# Reading an antibody interface on ribosome-binding factor A

## The surface the binder covers

The target is ribosome-binding factor A from Brockia lithotrophica, a protein whose family helps the small ribosomal subunit mature. The binder is an antibody Fv, with a heavy chain (HC) and a light chain (LC), each numbered sequentially from its first residue.

Target sequence: MGKVRAMRVAEGIRREVGELLLRGVKDPRLKHFHVTRVEVSQDLSVARVHVGFLGPEAEEAAAFAALERAAGFFRSEVGKVLGLRHAPEIRFHLDPSARHSQRIQELLREVREEASASPGFAQDSQEPERGTFEEPHG

Starting binder sequence: VH: EVQLVESGGGLVQPGGSLRLSCSASGFTFRFDFMHWVRQVPGKGLVWISFTDSQEDYTAYADSVRGRFIISRDNAKNTLYLEMNNLRGEDTAVYYCARERINSDDWGQGTLVTVSS VL: DIQLTQSPDSLAVSLGERATINCKSSQSLFDDELGRDLLNWYQQRPGQPPRLLIHWASRRASGVPDRFSGSGFGTDFTLTITSLQAEDVAIYYCQQDFDETYTFGQGTKLEIK

Structure prediction before any mutation:
Amino acid sequence: MGKVRAMRVAEGIRREVGELLLRGVKDPRLKHFHVTRVEVSQDLSVARVHVGFLGPEAEEAAAFAALERAAGFFRSEVGKVLGLRHAPEIRFHLDPSARHSQRIQELLREVREEASASPGFAQDSQEPERGTFEEPHG
Amino acid sequence: EVQLVESGGGLVQPGGSLRLSCSASGFTFRFDFMHWVRQVPGKGLVWISFTDSQEDYTAYADSVRGRFIISRDNAKNTLYLEMNNLRGEDTAVYYCARERINSDDWGQGTLVTVSS
Amino acid sequence: DIQLTQSPDSLAVSLGERATINCKSSQSLFDDELGRDLLNWYQQRPGQPPRLLIHWASRRASGVPDRFSGSGFGTDFTLTITSLQAEDVAIYYCQQDFDETYTFGQGTKLEIK
Repeated sequence: MGKVRAMRVAEGIRREVGELLLRGVKDPRLKHFHVTRVEVSQDLSVARVHVGFLGPEAEEAAAFAALERAAGFFRSEVGKVLGLRHAPEIRFHLDPSARHSQRIQELLREVREEASASPGFAQDSQEPERGTFEEPHG
Repeated sequence: EVQLVESGGGLVQPGGSLRLSCSASGFTFRFDFMHWVRQVPGKGLVWISFTDSQEDYTAYADSVRGRFIISRDNAKNTLYLEMNNLRGEDTAVYYCARERINSDDWGQGTLVTVSS
Repeated sequence: DIQLTQSPDSLAVSLGERATINCKSSQSLFDDELGRDLLNWYQQRPGQPPRLLIHWASRRASGVPDRFSGSGFGTDFTLTITSLQAEDVAIYYCQQDFDETYTFGQGTKLEIK
């Protein structure tokens, strides 16, 4: 019972935080974040919001600190939009998996450097899922 | 605009199988909870099944548990309902529906008829 | 399973008047953690799929006119339609999302007198 309830709130939070990161914040450091997953406690008191950072690596720590300082803003907006009487506390967690994938692809490219004269090799960088950012009614 | 289009309905014999599809467009399908709901013509609505956005959790009405399988392919923006061991009481219009906190979207439905 | 019983099964109301539809649940739908009653109202016009009218007992869905309102608590809920219009001819369903069975009420047919 509580599991489904927490899942519904988590999906709502994922959507709303994603929208806020895309369109609701002015700080340019925060625009490099995207939500990878959200976990909500069974009593709905805490939401763990996992984010990936696709900006310059040197800026990641400062940008994440700014995101953490904005947690109260995200909590307030989530509570309003979802109609929650008691909005969960928002705790951001940095997810390294997007940067990991980039490093793996860079290593593969380096291994192929002698064969890199192959002109037809296409490199596709796939963004993590950003479907809410394509909301058609923007 | 948001569109949900069901397909795969038709006439099937008792004990047979069908697979329904629901093609989604106009929204970011991979973030939404999706449902199947059926309606016998002239009768009320009956919920069948739902899946969360990543197919990590699914639930079924007792009347279809063990016979129906909900699934989704987020890369193709498509929801599925595999219906096995069909019975006469499974005859209905089947709707797919998108769940959002303060809104929903429904398809026009696809008719499944289970008859000898 | 949570059972939802609507009353009346049908009603006829004059244009511009008020219609009232009740829904009674076999158990409380109040969720302590959300602070909300998890009962929804749907409208199904002839030949159309259903659409959400009221979410969590009293929250109007997007695009729903102000003449639709929901109220109630625990086990007893009411859908009220004021200033009834011709396009309000439909079957109305209550539905719960308190547990994983997502039960609908049996429906209430609204006609113009």

The starting binder covers a target helix carrying Val4, Arg5, Met7, Arg8, Glu11, Arg14 and Arg15, along with Leu82 and the nearby loop residues Asp43, Leu44 and Gly83. This surface mixes greasy patches with many positive charges. HC Glu99 and LC Asp31 answer two of those charges, forming salt bridges with target Arg8 and Arg5. HC Phe33 and HC Tyr57 cover target Met7.

Every structure and every verdict on binding here is computed; nothing was measured. Each mutant is compared with the incumbent, the best design so far.

## The first light-chain loop

Assume LC Gly35→Gln were introduced into the starting design. Is binding to the target predicted to drop?

Result: No, it is predicted to rise, and the mutant becomes the incumbent. LC Gly35 only grazes target Arg85. Gln35 lies against Arg85 and His86, and its backbone hydrogen-bonds to Arg85. The likely gain is contact area, since glycine has no side chain to offer. The pose also shifts, so other changes may contribute.

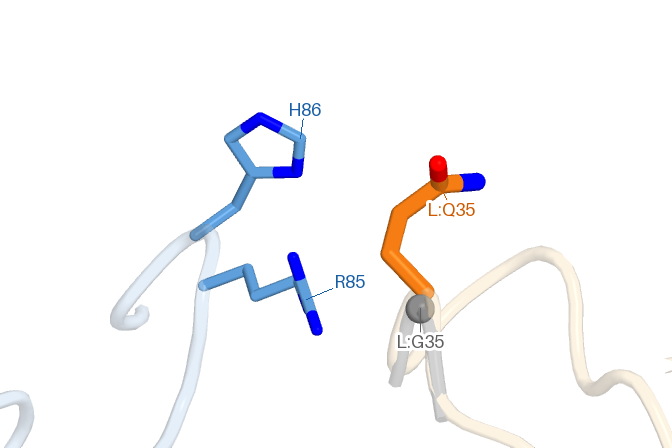
Close-up of LC Gly35→Gln, with the old side chain in gray, the new one in orange, and target Arg85 and His86 in blue. Dashes in these pictures mark polar contacts in a single prediction; a bond that most other predictions lack is treated as absent in the text.

Does LC Leu34→Ile hurt the binder's binding?

Result: Yes, it is predicted to hurt binding badly, and the incumbent stays. LC Leu34 sits in the same loop, against target Arg5 and Leu44. With Ile34 the model finds no placement it can trust, so there are no new contacts to read. Isoleucine is just as greasy and the same size, so the difference probably lies in its shape, which branches closer to the backbone.

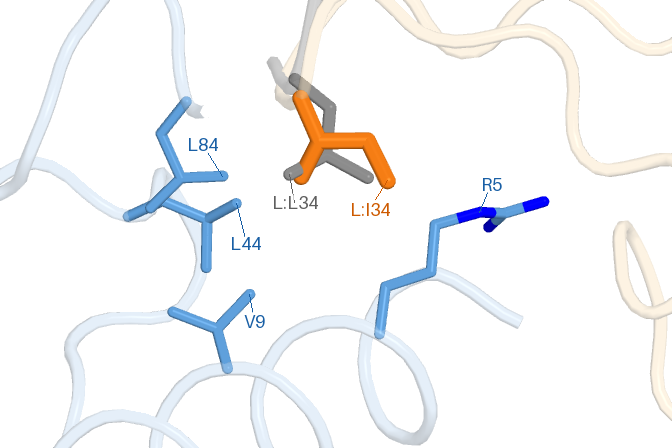
Close-up of LC Leu34→Ile, with target Arg5, Val9, Leu44 and Leu84.

Would one anticipate the LC Glu33→Pro mutant to bind the target less well than the incumbent?

Result: No; better binding is predicted, and Pro33 is carried forward. LC Glu33 forms a salt bridge with target Arg5 and rests on Asp43 and Leu44. Pro33 gives up the salt bridge but still touches Arg5 and Leu44. One plausible reason is that the substitution removes a negative charge from beside the negative Asp43.

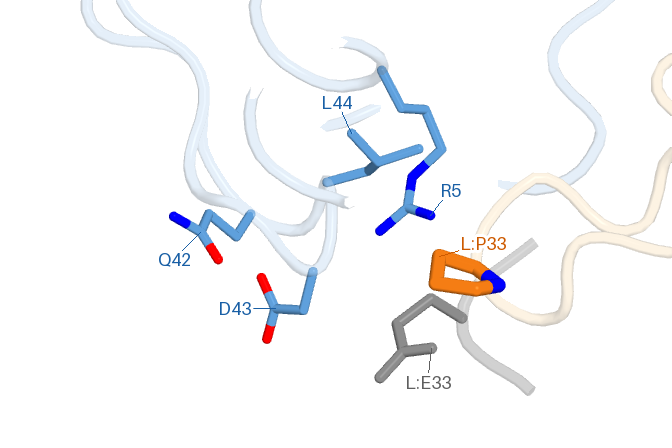
Close-up of LC Glu33→Pro, with target Arg5, Gln42, Asp43 and Leu44.

## The third heavy-chain loop and the light chain's Leu34

Comment on whether HC Arg100→Glu favours or disfavours binding to the target.

Result: It is predicted to disfavour binding, so Arg100 remains. HC Arg100 lies against target Arg15, two positive charges side by side. Glu100 still touches Arg15, and its opposite charge might have been expected to help. The pose shifts, but the listed contacts do not explain the loss.

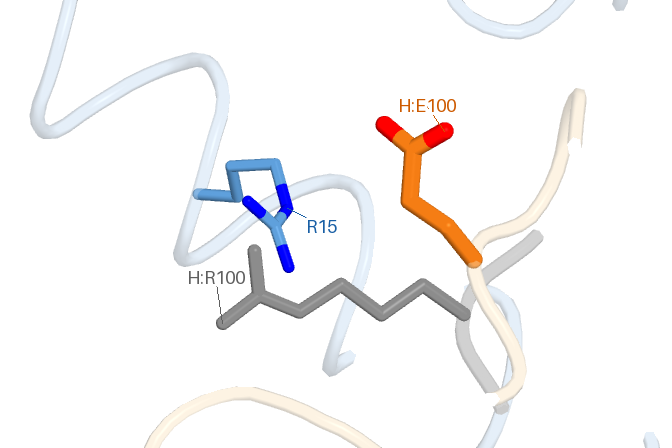
Close-up of HC Arg100→Glu, with target Arg15.

Assume LC Leu34→Phe were introduced. Is binding to the target predicted to drop?

Result: Yes, it is predicted to drop a long way, and the incumbent is kept. Phe34 actually touches more of the target than Leu34 does, adding Val9 and Leu84 to Arg5 and Leu44. But the pose shifts, and LC Pro33 loses Arg5 while LC Trp56 loses Leu84. Phenylalanine is probably too bulky here, displacing its neighbours.

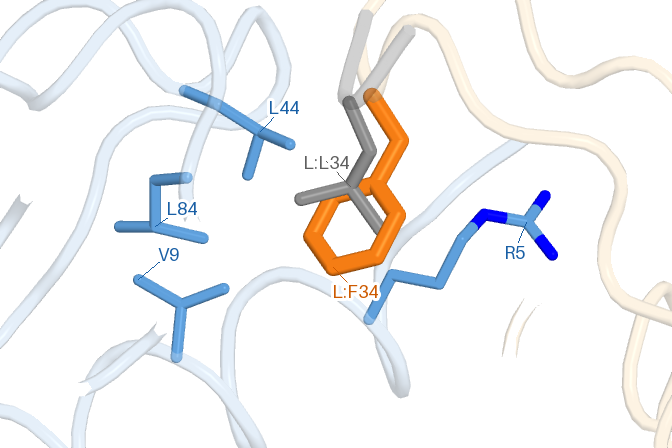
Close-up of LC Leu34→Phe, with target Arg5, Val9, Leu44 and Leu84.

## The first heavy-chain loop

Does HC Arg30→Ile hurt the binder's binding?

Result: No, predicted binding is essentially unchanged, and the incumbent stays. HC Arg30 has no lasting contact with the target. In the mutant the pose shifts and the backbone of Ile30 hydrogen-bonds to target Arg14. Since the arginine side chain was not engaged, losing its charge probably costs little.

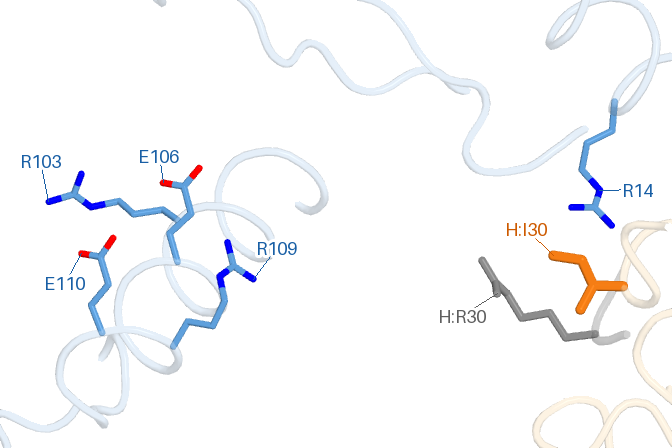
Close-up of HC Arg30→Ile, with target Arg14, Arg103, Glu106, Arg109 and Glu110.

Would one anticipate the HC Phe31→Met mutant to bind the target less well than the incumbent?

Result: No, comparable binding is predicted, and Phe31 is retained. HC Phe31 rests on target Arg14. Met31 does the same and adds a backbone hydrogen bond to that residue. Both side chains are large and greasy, which may be why one can stand in for the other.

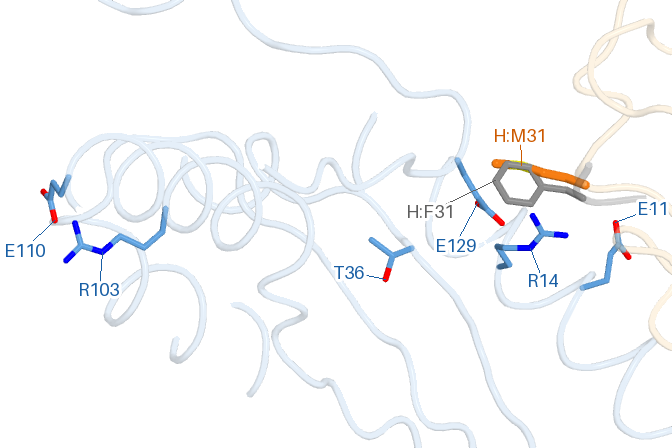
Close-up of HC Phe31→Met, with target Glu11, Arg14, Thr36, Arg103, Glu110 and Glu129.

## The second loops of both chains

Comment on whether LC Trp56→Phe favours or disfavours binding to the target.

Result: It is predicted to disfavour binding, and Trp56 stays. LC Trp56 covers target Leu84; Phe56 covers Leu84 and Gly83. Several new contacts appear elsewhere, including a hydrogen bond from LC Arg59 to the backbone of Lys80, while HC Tyr57 loses Lys3 and LC Pro33 loses Arg5. Phenylalanine's smaller aromatic surface may matter, but the contacts give no clear verdict.

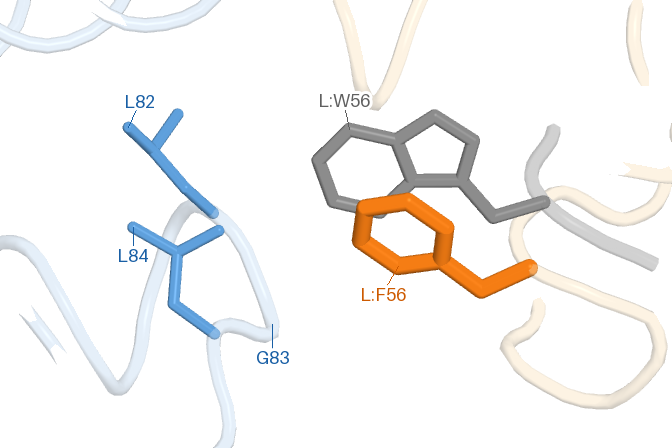
Close-up of LC Trp56→Phe, with target Leu82, Gly83 and Leu84.

Assume HC Ser53→Gly were introduced. Is binding to the target predicted to drop?

Result: No, it is predicted to rise, and Gly53 joins the incumbent. In the starting design HC Ser53 hydrogen-bonds to target Glu11, but in the incumbent it has only a glancing contact there. Gly53 has no lasting contact at all, and HC Tyr57 loses its hold on Lys3. Nothing in these contacts accounts for the improvement.

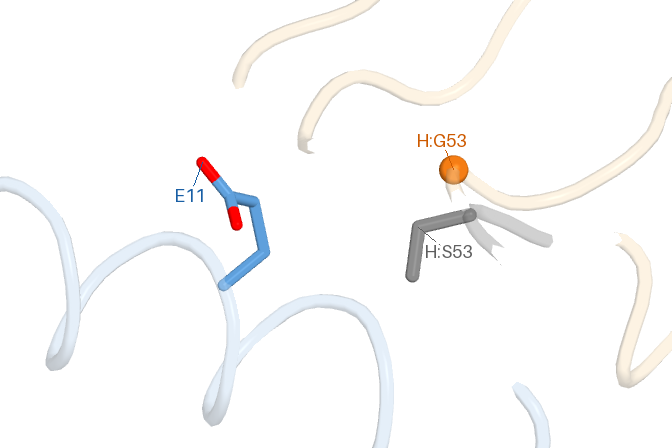
Close-up of HC Ser53→Gly, with target Glu11.

Does HC Gln54→Glu hurt the binder's binding?

Result: Yes, it is predicted to hurt binding, so Gln54 remains. Neither side chain keeps a lasting contact with the target. The pose shifts, and LC Pro33, on the other chain, loses target Asp43. The substitution adds a negative charge, but the contacts do not show why that should matter.

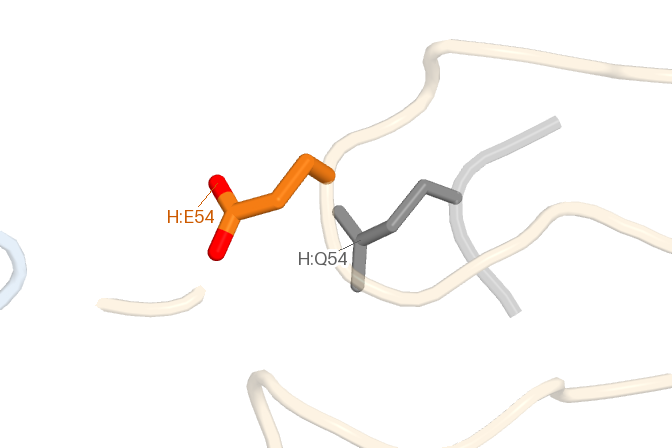
Close-up of HC Gln54→Glu, where no target residue is close enough to be drawn.

## Around Arg14, Arg15 and Met7 of the target

Would one anticipate the HC Phe31→Tyr mutant to bind the target less well than the incumbent?

Result: No, comparable binding is predicted, and Phe31 stays. Tyr31 keeps the contact with target Arg14 and also touches Glu11. The two side chains share an aromatic ring, which probably explains why so little changes.

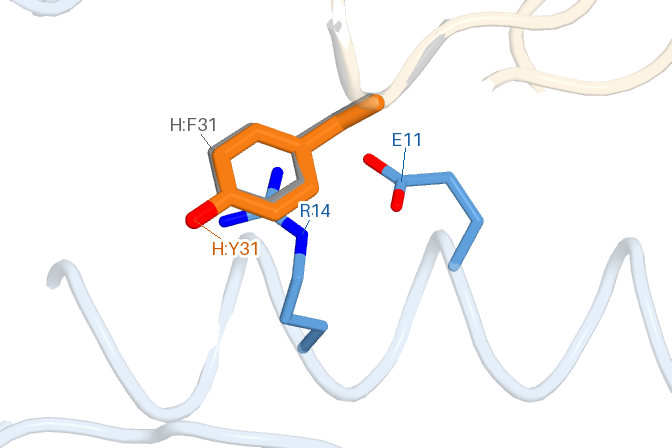
Close-up of HC Phe31→Tyr, with target Glu11 and Arg14 and the old binder laid onto the new pose.

Comment on whether HC Arg100→Glu, now made beside Gly53, favours or disfavours binding to the target.

Result: It is again predicted to disfavour binding, and Arg100 is kept. As before, Glu100 still lies against target Arg15. This time HC Ile101 gains Val9, and HC Asn102 gains a hydrogen bond to the backbone of Val81. Even so the mutant falls behind, and the contacts do not say why.

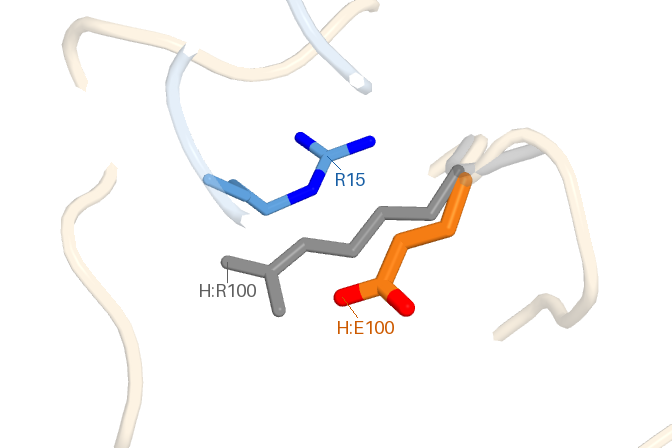
Close-up of HC Arg100→Glu in the later incumbent, with target Arg15.

Assume HC Asp52→Ala were introduced. Is binding to the target predicted to drop?

Result: No, it is predicted to stay level, and Asp52 remains. Both Asp52 and Ala52 rest on target Met7. Elsewhere HC Phe31 gains Thr36, while HC Gln54 gains Arg37 and a hydrogen bond to the backbone of Val38. Met7 is uncharged, so the aspartate's charge is probably of little use there.

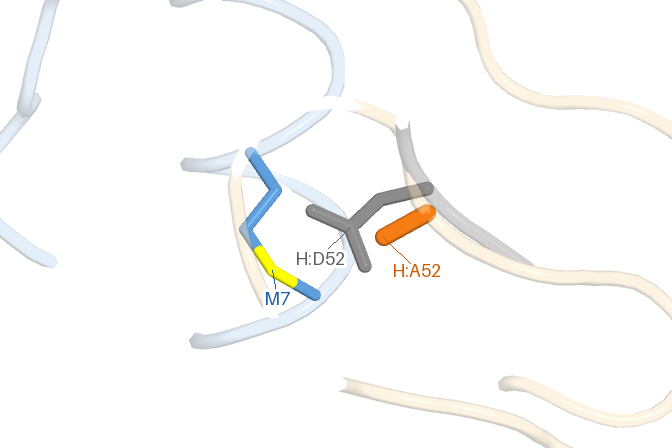
Close-up of HC Asp52→Ala, with target Met7 and the old binder laid onto the new pose.

## The light chain beside Gly83 and Arg85

Does LC Arg36→Ser hurt the binder's binding?

Result: Yes, it is predicted to hurt binding, and Arg36 stays. LC Arg36 hydrogen-bonds to the backbone of target Gly83 and lies along Arg85, despite the like charges. Ser36 has no lasting contact, most likely because it is too short. LC Arg59 picks up a hydrogen bond to the Gly83 backbone, but that does not make up the predicted loss.

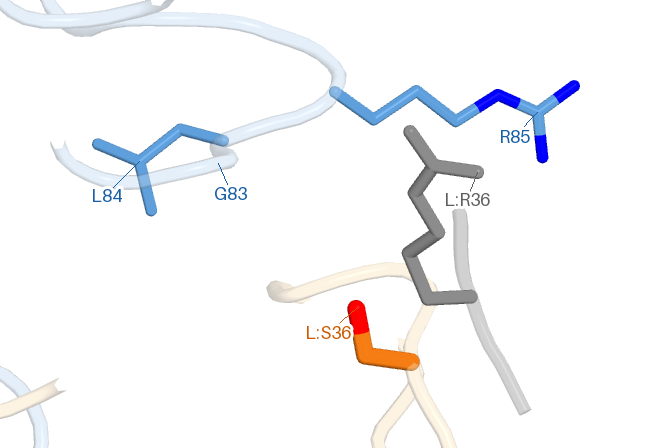
Close-up of LC Arg36→Ser, with target Gly83, Leu84 and Arg85.

## The assembled interface

Which design leads overall?

Result: The best is the starting binder with LC Gly35→Gln/LC Glu33→Pro/HC Ser53→Gly, predicted to bind far better than the start.

Best binder sequence: VH: EVQLVESGGGLVQPGGSLRLSCSASGFTFRFDFMHWVRQVPGKGLVWISFTDGQEDYTAYADSVRGRFIISRDNAKNTLYLEMNNLRGEDTAVYYCARERINSDDWGQGTLVTVSS VL: DIQLTQSPDSLAVSLGERATINCKSSQSLFDDPLQRDLLNWYQQRPGQPPRLLIHWASRRASGVPDRFSGSGFGTDFTLTITSLQAEDVAIYYCQQDFDETYTFGQGTKLEIK

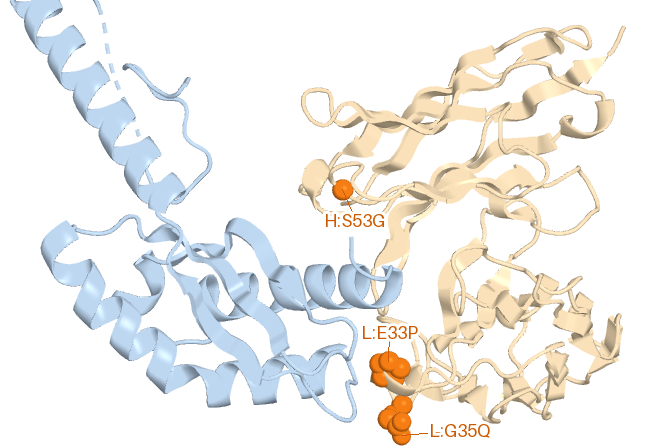
The whole complex, with the target in pale blue, the binder in pale orange, and the side chains that differ from the start as orange spheres.

## What this target wants from a binder

What do the predictions favor?

Result: They favor care in the first light-chain loop. Position 34 wants leucine: isoleucine and phenylalanine both fare far worse, so greasiness alone is not enough. Position 35 favors glutamine over glycine, reaching Arg85 and His86. Position 33 favors proline over glutamate near Asp43, even at the cost of a salt bridge. Position 36 wants a long arginine that can reach Gly83, not a short serine.

In the second light-chain loop, tryptophan is preferred to phenylalanine at position 56, over Leu84.

On the heavy chain, keep arginine at 100 and glutamine at 54; glutamate is predicted to be worse at both, for reasons the contacts leave open. Glycine is preferred to serine at 53, also unexplained. Position 31 accepts phenylalanine, methionine or tyrosine against Arg14, and positions 30 and 52 tolerate the loss of their charges.

HC Glu99 and LC Asp31 keep their salt bridges with Arg8 and Arg5 in the best design. Neither was varied, so keeping them is sensible but untested. Above all, avoid judging a substitution by charge matching or number of contacts alone: here, both can point the wrong way.